A tyrosine in a helix marks the site on this target, a bacterial YbjN domain-containing protein. The starting nanobody meets it with framework residues, while CDR1 and CDR2 reach neighbouring helix, loop and strand positions. Every structure here is computed rather than measured, as is every verdict on whether binding rises, falls or holds.

Target: MSEKKQTDIELIISYLKHLNIDDQETQKAPNIWVVRQNDADIYIIVAGGFVILQSKIMDVPKANTPTLYRKILELNDNIQESLGAAFGVNKNNEVILKMLRPTKTLSLNDFTYYLTSIAYVADKQIKALKTRFAS

Starting nanobody: EVQLVESGGGLVQTGDSLRLSCAASGSIPGIYAMAWFRQAPGKQRELVARVYLGNSTKYADFAKVRFTISRDTAKQTVYLQMSSLRPEDTAVYYCAVRIGDDTYWGQGTQVTVSS

The predicted pose of the binder on its target:
């Protein structure tokens, strides 16, 4: 593990502690933590001089997929709904919400804003999209 | 600008339960903690309970057994479930949210517990 990667890991641990999040209980790998907020699991991943925040929103359903894809593109276009994160569909047919930020300039206040933002959007859209598109 | 709207207060009897609600509106997420405080006549405002992102909580000693704080992140709403209410719980209950180093307060809701 590079010294830079270890320093970034320690930075995230210090921020989680400040937010009263148990860094040991949430840690799933040396560079990965999972924070549960209501219906959302928010992954925090340190890699390559970046922090990645991501959450699975839902599985892509068998029906209404063009309508779902249109909706997530509209959400991406509306910065008040996406708050700087992006919706996408991965190779496992899951709708994923992601945000990536460099660690070099990452303050506690910035980290707090990004984490609370993705948790809000993920929890809101898990509820909203599953209600509309679950089959 | 954050606006906080409390509800659920009222007059109840000793032993009753109440559920307080507080919705935050007008702000973009940045709220990492939501809390309830209370202020009885002639006393200083004191923490009742706080809930952080990730659902960790902090309770005042008087609240640890009888009160439960929770939040709904999608609604930006914090709740206080109060059980086994006593006359000494009579106070104005205030919702508070933490954004950065700042704390924002609601107007308060009165809880009165009669003998």
């Amino acid at each position: 593990m590079s010294e830079k990667k270890q320093t970034d890991i320690e930075l995230i641990i210090s921020y989680l502690k400040h937010l009263n999040i148990d860094d040991q209980e949430t840690q799933k790998a040396p560079n990965i933590w999972v924070v549960r907020q209501n219906d959302a699991d928010i992954y925090i991943i340190v890699a390559g001089g970046f922090v990645i925040l991501q959450s699975k929103i839902m599985d892509v359903p068998k029906a209404n997929t063009p309508t779902l894809y249109r909706k997530i593109l509209e959400l991406n276009d509306n910065i008040q709904e996406s708050l700087g994160a992006a919706f996408g569909v991965n190779k496992n047919n899951e709708v994923i919400l992601k945000m990536l930020r460099p660690t070099k300039t990452l303050s506690l206040n910035d980290f707090t804003y990004y984490l609370t933002s993705i948790a809000y959007v993920a929890d809101k859209q898990i509820k909203a999209l599953k209600t509309r598109f679950a089959s | 600008e954050v606006q906080l709207v409390e509800s659920g207060g009222g007059l109840v009897q000793t032993g009753d339960s109440l559920r307080l609600s507080c919705a935050a509106s007008g702000s973009i997420p940045g709220i990492y903690a939501m809390a309830w405080f209370r202020q009885a006549p002639g006393k200083q405002r004191e923490l009742v309970a706080r809930v952080y992102l990730g659902n960790s909580t902090k309770y005042a000693d008087f609240a640890k057994v009888r009160f439960t704080i929770s939040r709904d992140t999608a609604k930006q709403t914090v709740y206080l479930q109060m059980s086994s209410l006593r006359p000494e719980d009579t106070a104005v209950y205030y919702c508070a949210v933490r954004i950065g180093d700042d704390t924002y307060w609601g107007q308060g809701t009165q809880v009165t517990v009669s003998s």

Numbering runs sequentially along each chain, without an antibody scheme. Each mutant is built on the incumbent, the best design so far.

## Mutant 1: G100Y

Gly100, in the binder's CDR3, only grazes the target's Asn109. The G100Y interface is predicted to bind worse, and the starting design stays. No reliable pose emerges to show why.

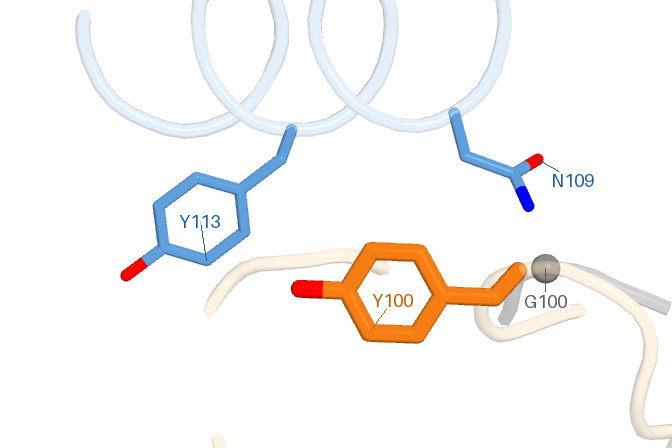
G100Y near the target's Asn109 and Tyr113, with the old side chain gray, the new one orange and target residues blue. Dashes in these pictures mark polar contacts in a single prediction; the discussion ignores those that don't recur across predictions.

## Mutant 2: Y52F+L53F+N55G

In CDR2, Tyr52 rests on the target's Asn20, Leu53 lies against its Gln37, Leu115 and Thr116, and Asn55 skims its Arg36 to Asn38. Following these mutations, the binder is expected to hold less tightly, so they are dropped. The pose is uncertain, and no single change can be blamed.

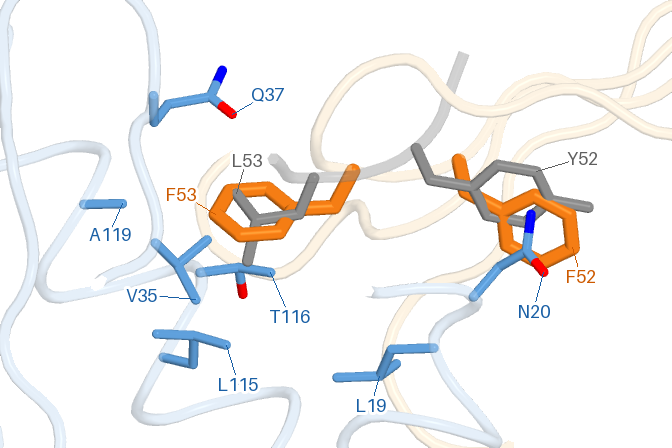
L53F and Y52F with target residues including Asn20, Gln37, Leu115 and Thr116.

## Mutant 3: S56N

Ser56 in CDR2 hydrogen-bonds to both the backbone and side chain of the target's Asn20. Under S56N, modelled binding is better, and this becomes the incumbent. Asn56 keeps only the backbone bond. The longer amide may reach it more comfortably, but the contacts alone don't explain the gain.

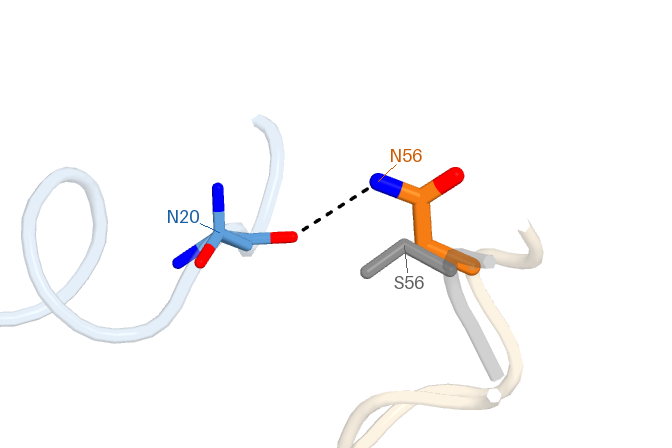
S56N beside the target's Asn20.

## Mutant 4: L53K

The binder's Leu53 now sits against the target's Gln37 and Leu115. Introducing L53K sharply decreases predicted affinity, and leucine stays. No convincing complex forms. Lysine would probably bring its charge against a partly nonpolar patch, paying to shed water with no acidic partner in return.

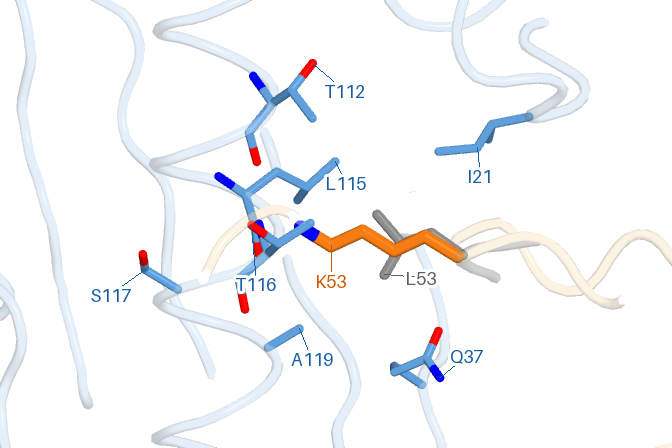
L53K laid onto the earlier pose, near the target's Ile21, Gln37, Leu115 and Thr116.

## Mutant 5: G100Y

Gly100 still just brushes the target's Asn109, this time in a binder carrying Asn56. The G100Y variant is predicted to bind about as well as the incumbent, which stands. Tyr100 lies against Asn109, so the ring can fit, though without evident benefit. The difference from mutant 1 suggests that its effect depends on the rest of the binder.

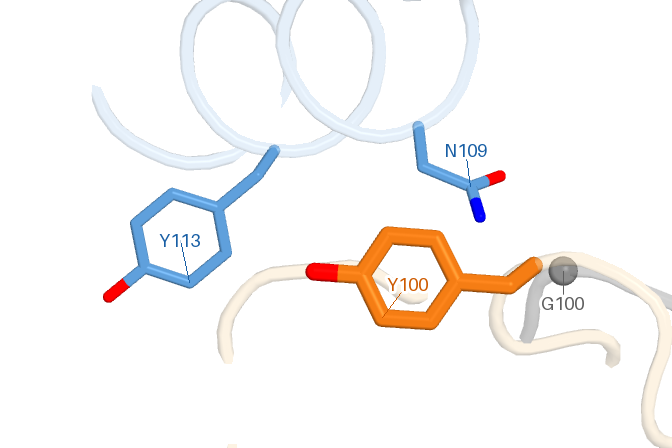
G100Y with the target's Asn109 and Tyr113.

## Mutant 6: Y52H+L53W+N56Y

These CDR2 mutations replace Tyr52 and Asn56, which both engage the target's Asn20, and Leu53, which touches its Gln37 and Leu115. Computed affinity falls far below the incumbent's, and none is kept. There is no dependable pose. Two bulky new rings could crowd the loop, though the three effects cannot be separated.

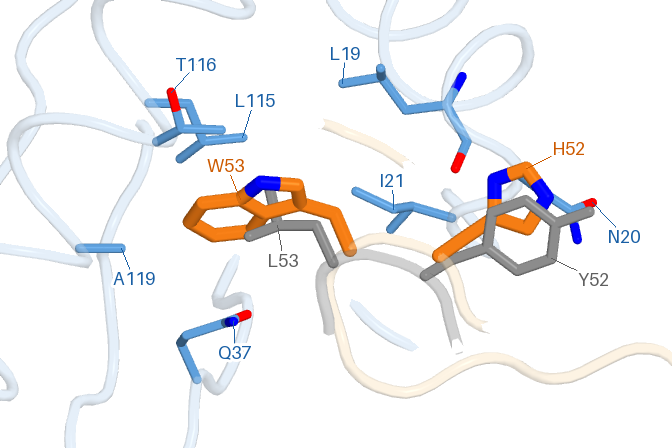
L53W and Y52H near the target's Asn20, Ile21, Gln37 and Leu115.

## Mutant 7: I31L

Ile31 in CDR1 makes only glancing contact with the target's Thr116. The I31L interface is predicted to bind far worse, so isoleucine remains. The mutant cannot be placed with confidence. So slight a contact hardly explains this; perhaps isoleucine's β-branch helps shape CDR1.

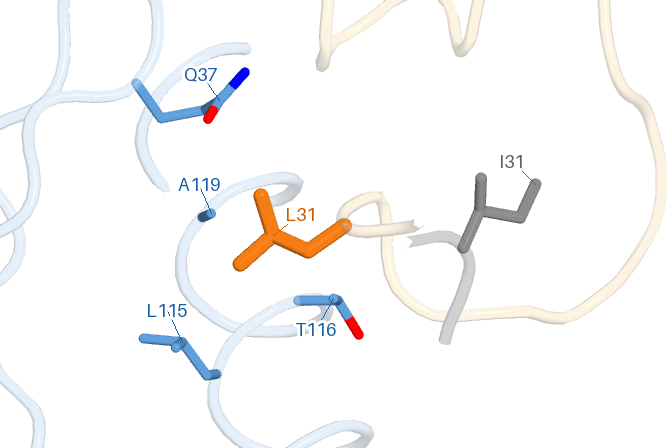
I31L laid onto the earlier pose, near the target's Gln37, Leu115, Thr116 and Ala119.

## Mutant 8: G30Y

The backbone of Gly30, in CDR1, hydrogen-bonds to the target's Thr116. Following G30Y, the binder is expected to hold much less tightly, and the mutation is discarded. No trustworthy pose is found. With the backbone this close to the helix, there is probably little room for a ring.

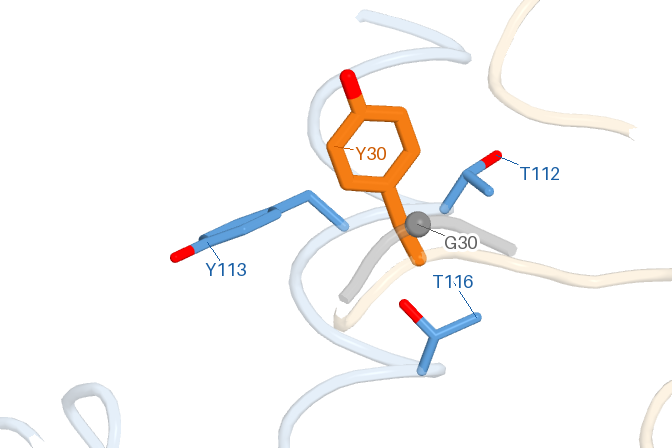
G30Y with the target's Thr112, Tyr113 and Thr116.

## Mutant 9: P29G+Y32S+Y52R

The binder's Pro29 nestles against the target's Leu83, Tyr113 and Ser117, Tyr32 against Leu19 and Thr112, and Tyr52 against Asn20. Under these mutations, modelled binding is far worse, and the incumbent holds. The pose is unresolved. Removing three rings may disturb both CDR1 and CDR2, but their shares are unknown.

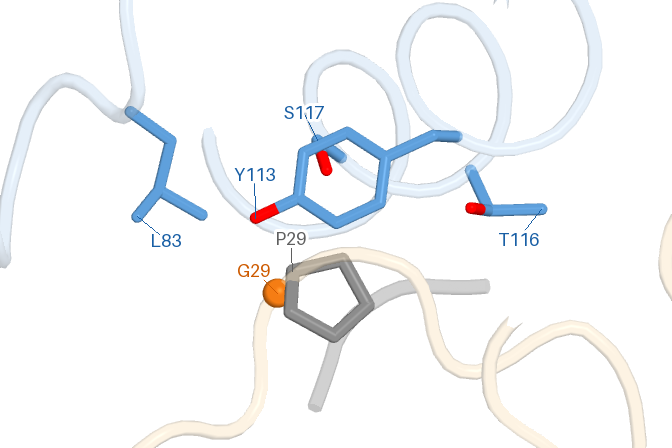
P29G near the target's Leu83, Tyr113, Thr116 and Ser117.

## Mutant 10: Y32F

Tyr32 in CDR1 leans on the target's Leu19 and Thr112. Introducing Y32F greatly decreases predicted affinity, and it is not adopted. No credible complex results. Only a hydroxyl is lost, and it made no evident hydrogen bond to the target, so the contacts leave this unexplained.

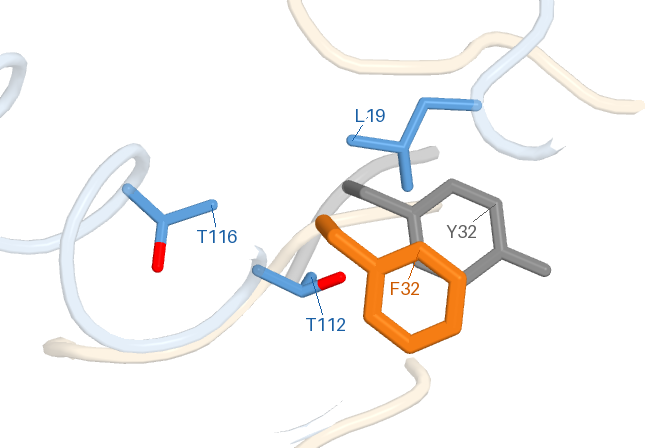
Y32F beside the target's Leu19, Thr112 and Thr116.

## Mutant 11: Y32D

Here the same Tyr32, against the target's Leu19 and Thr112, becomes a short acid. The Y32D variant is predicted to bind better and takes over as incumbent. Asp32 touches both residues, while the binder's Leu53 trades the target's Gln37 for Ile21. A ring is evidently dispensable. Together with Y32F, this hints that the position prefers a polar tip, although no salt bridge appears.

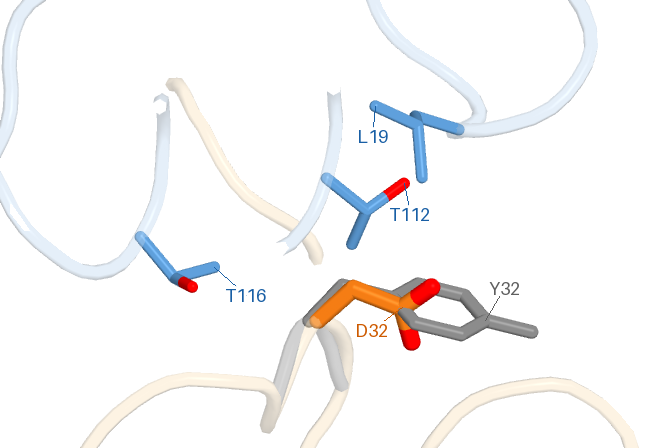
Y32D beside the target's Leu19, Thr112 and Thr116.

## Mutant 12: P29G

Pro29 in CDR1 still lies against the target's Leu83, Tyr113 and Ser117. Computed affinity after P29G stands below the incumbent's, so proline is retained. Gly29 merely skims Tyr113, Thr116 and Ser117. Proline likely supplies both a nonpolar surface and a stiffened loop, and glycine offers neither.

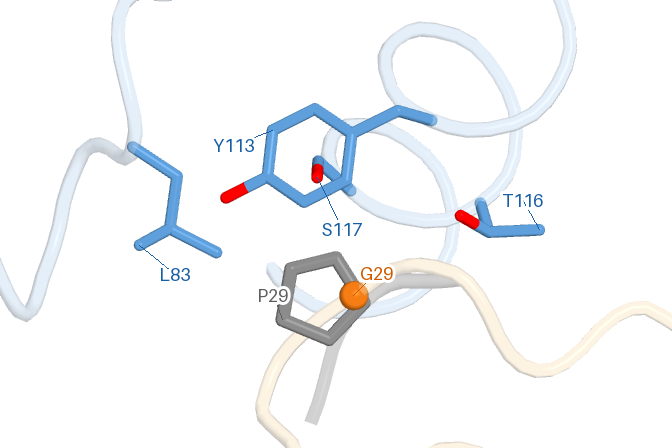
P29G with the target's Leu83, Tyr113, Thr116 and Ser117.

## Mutant 13: G54D

Gly54 in CDR2 uses its backbone to hydrogen-bond to the target's Gln37. The G54D interface is predicted to bind far worse, and glycine stays. No firm pose is obtained. Aspartate may crowd the target's strand, or resist a backbone turn that glycine makes easily.

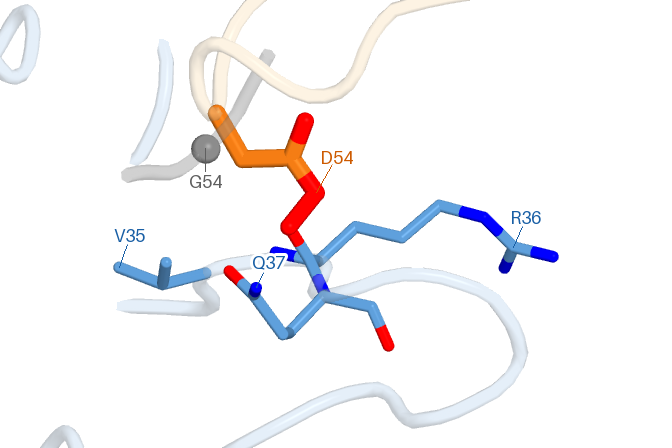
G54D against the target's Val35, Arg36 and Gln37.

## Mutant 14: P29W+G30Y+Y52E

The binder's Pro29 contacts the target's Leu83, Tyr113 and Ser117, Gly30 bonds to Thr116, and Tyr52 rests on Asn20. Following these mutations, much weaker binding is expected, and all are set aside. The placement is again unreliable. G30Y was very costly alone and may suffice as an explanation, so we learn little about the other two.

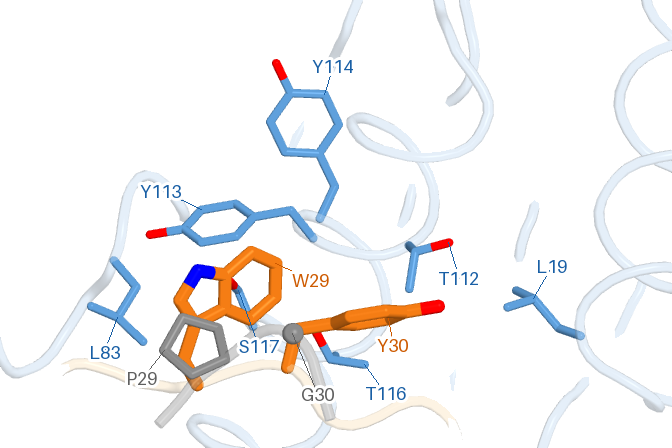
P29W and G30Y laid onto the earlier pose, near the target's Leu83, Tyr113, Thr116 and Ser117.

## Mutant 15: I28P+L53M+G100Y

Ile28 in CDR1 touches the target's Tyr120, Leu53 touches its Ile21, Leu115 and Thr116, and Gly100 has no lasting contact. Under these mutations, modelled binding is better, and all three enter the incumbent.

Pro28 makes no consistent contact. Met53 keeps leucine's partners and regains Gln37, plausibly because a flexible, uncharged chain suits this patch. Tyr100 lies on the target's Asn109 and Thr112, and the binder's Asp101 now packs against and hydrogen-bonds to the target's His18, while Asp32 leaves Thr112. CDR3 is more involved, but no one mutation can take the credit.

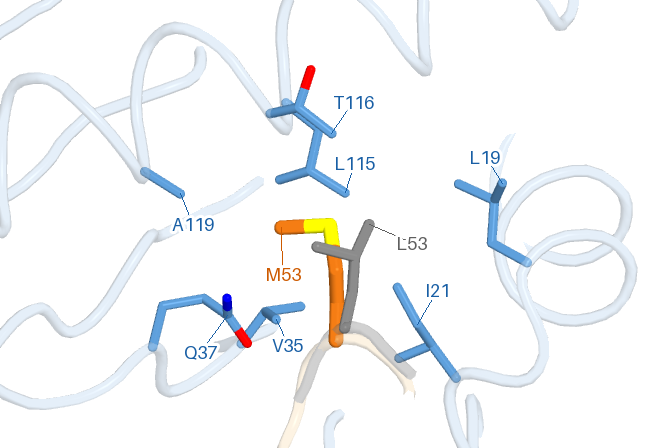
L53M among the target's Ile21, Gln37, Leu115 and Thr116.

## The resulting design

The best design overall carries I28P+Y32D+L53M+S56N+G100Y. It is predicted to bind far better than the start, with a confidently modelled interface.

Final nanobody: EVQLVESGGGLVQTGDSLRLSCAASGSPPGIDAMAWFRQAPGKQRELVARVYMGNNTKYADFAKVRFTISRDTAKQTVYLQMSSLRPEDTAVYYCAVRIYDDTYWGQGTQVTVSS

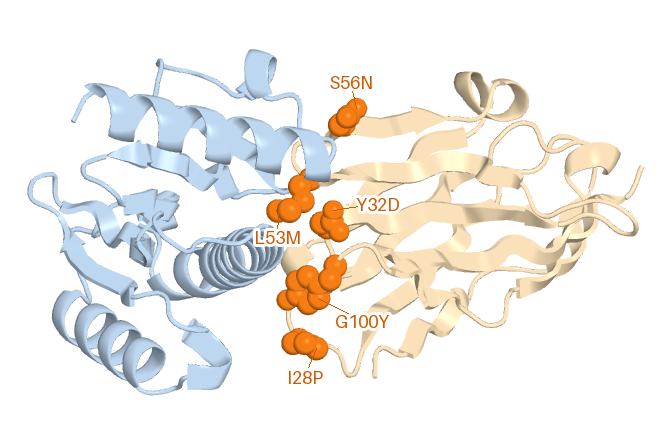
The whole final complex, with the target pale blue, the binder pale orange and side chains that differ from the start as orange spheres.

## What this target wants

The predictions favor a close fit along the target's helix from Asn109 to Lys127. The binder's Pro29 sits on Tyr113 and Ser117, and Gly30 bonds to Thr116. Framework residues, never varied here, cover the far end: Thr73 and Gln76 lie on Tyr120, Ala74 meets Asp123 and Lys124, and Asp72 forms a salt bridge with Lys127 despite the nearby Asp123.

The target's Gln37 and Asn38 take hydrogen bonds from the binder's Gly54, Arg71 and Thr73. Its Asn20 is met by Tyr52, Asn56 and Arg98. Between these, binder position 53 suits a nonpolar, nonaromatic chain such as leucine or methionine. Aspartate is favored at 32 and asparagine at 56, while Tyr100 belongs to the best design without having helped alone.

The predictions argue against glycine at binder position 29, a ring at 30, leucine at 31, phenylalanine at 32, lysine at 53 and aspartate at 54. Replacements of Tyr52 and aromatics at 53 fared poorly too, but only in combinations, so that warning is less certain.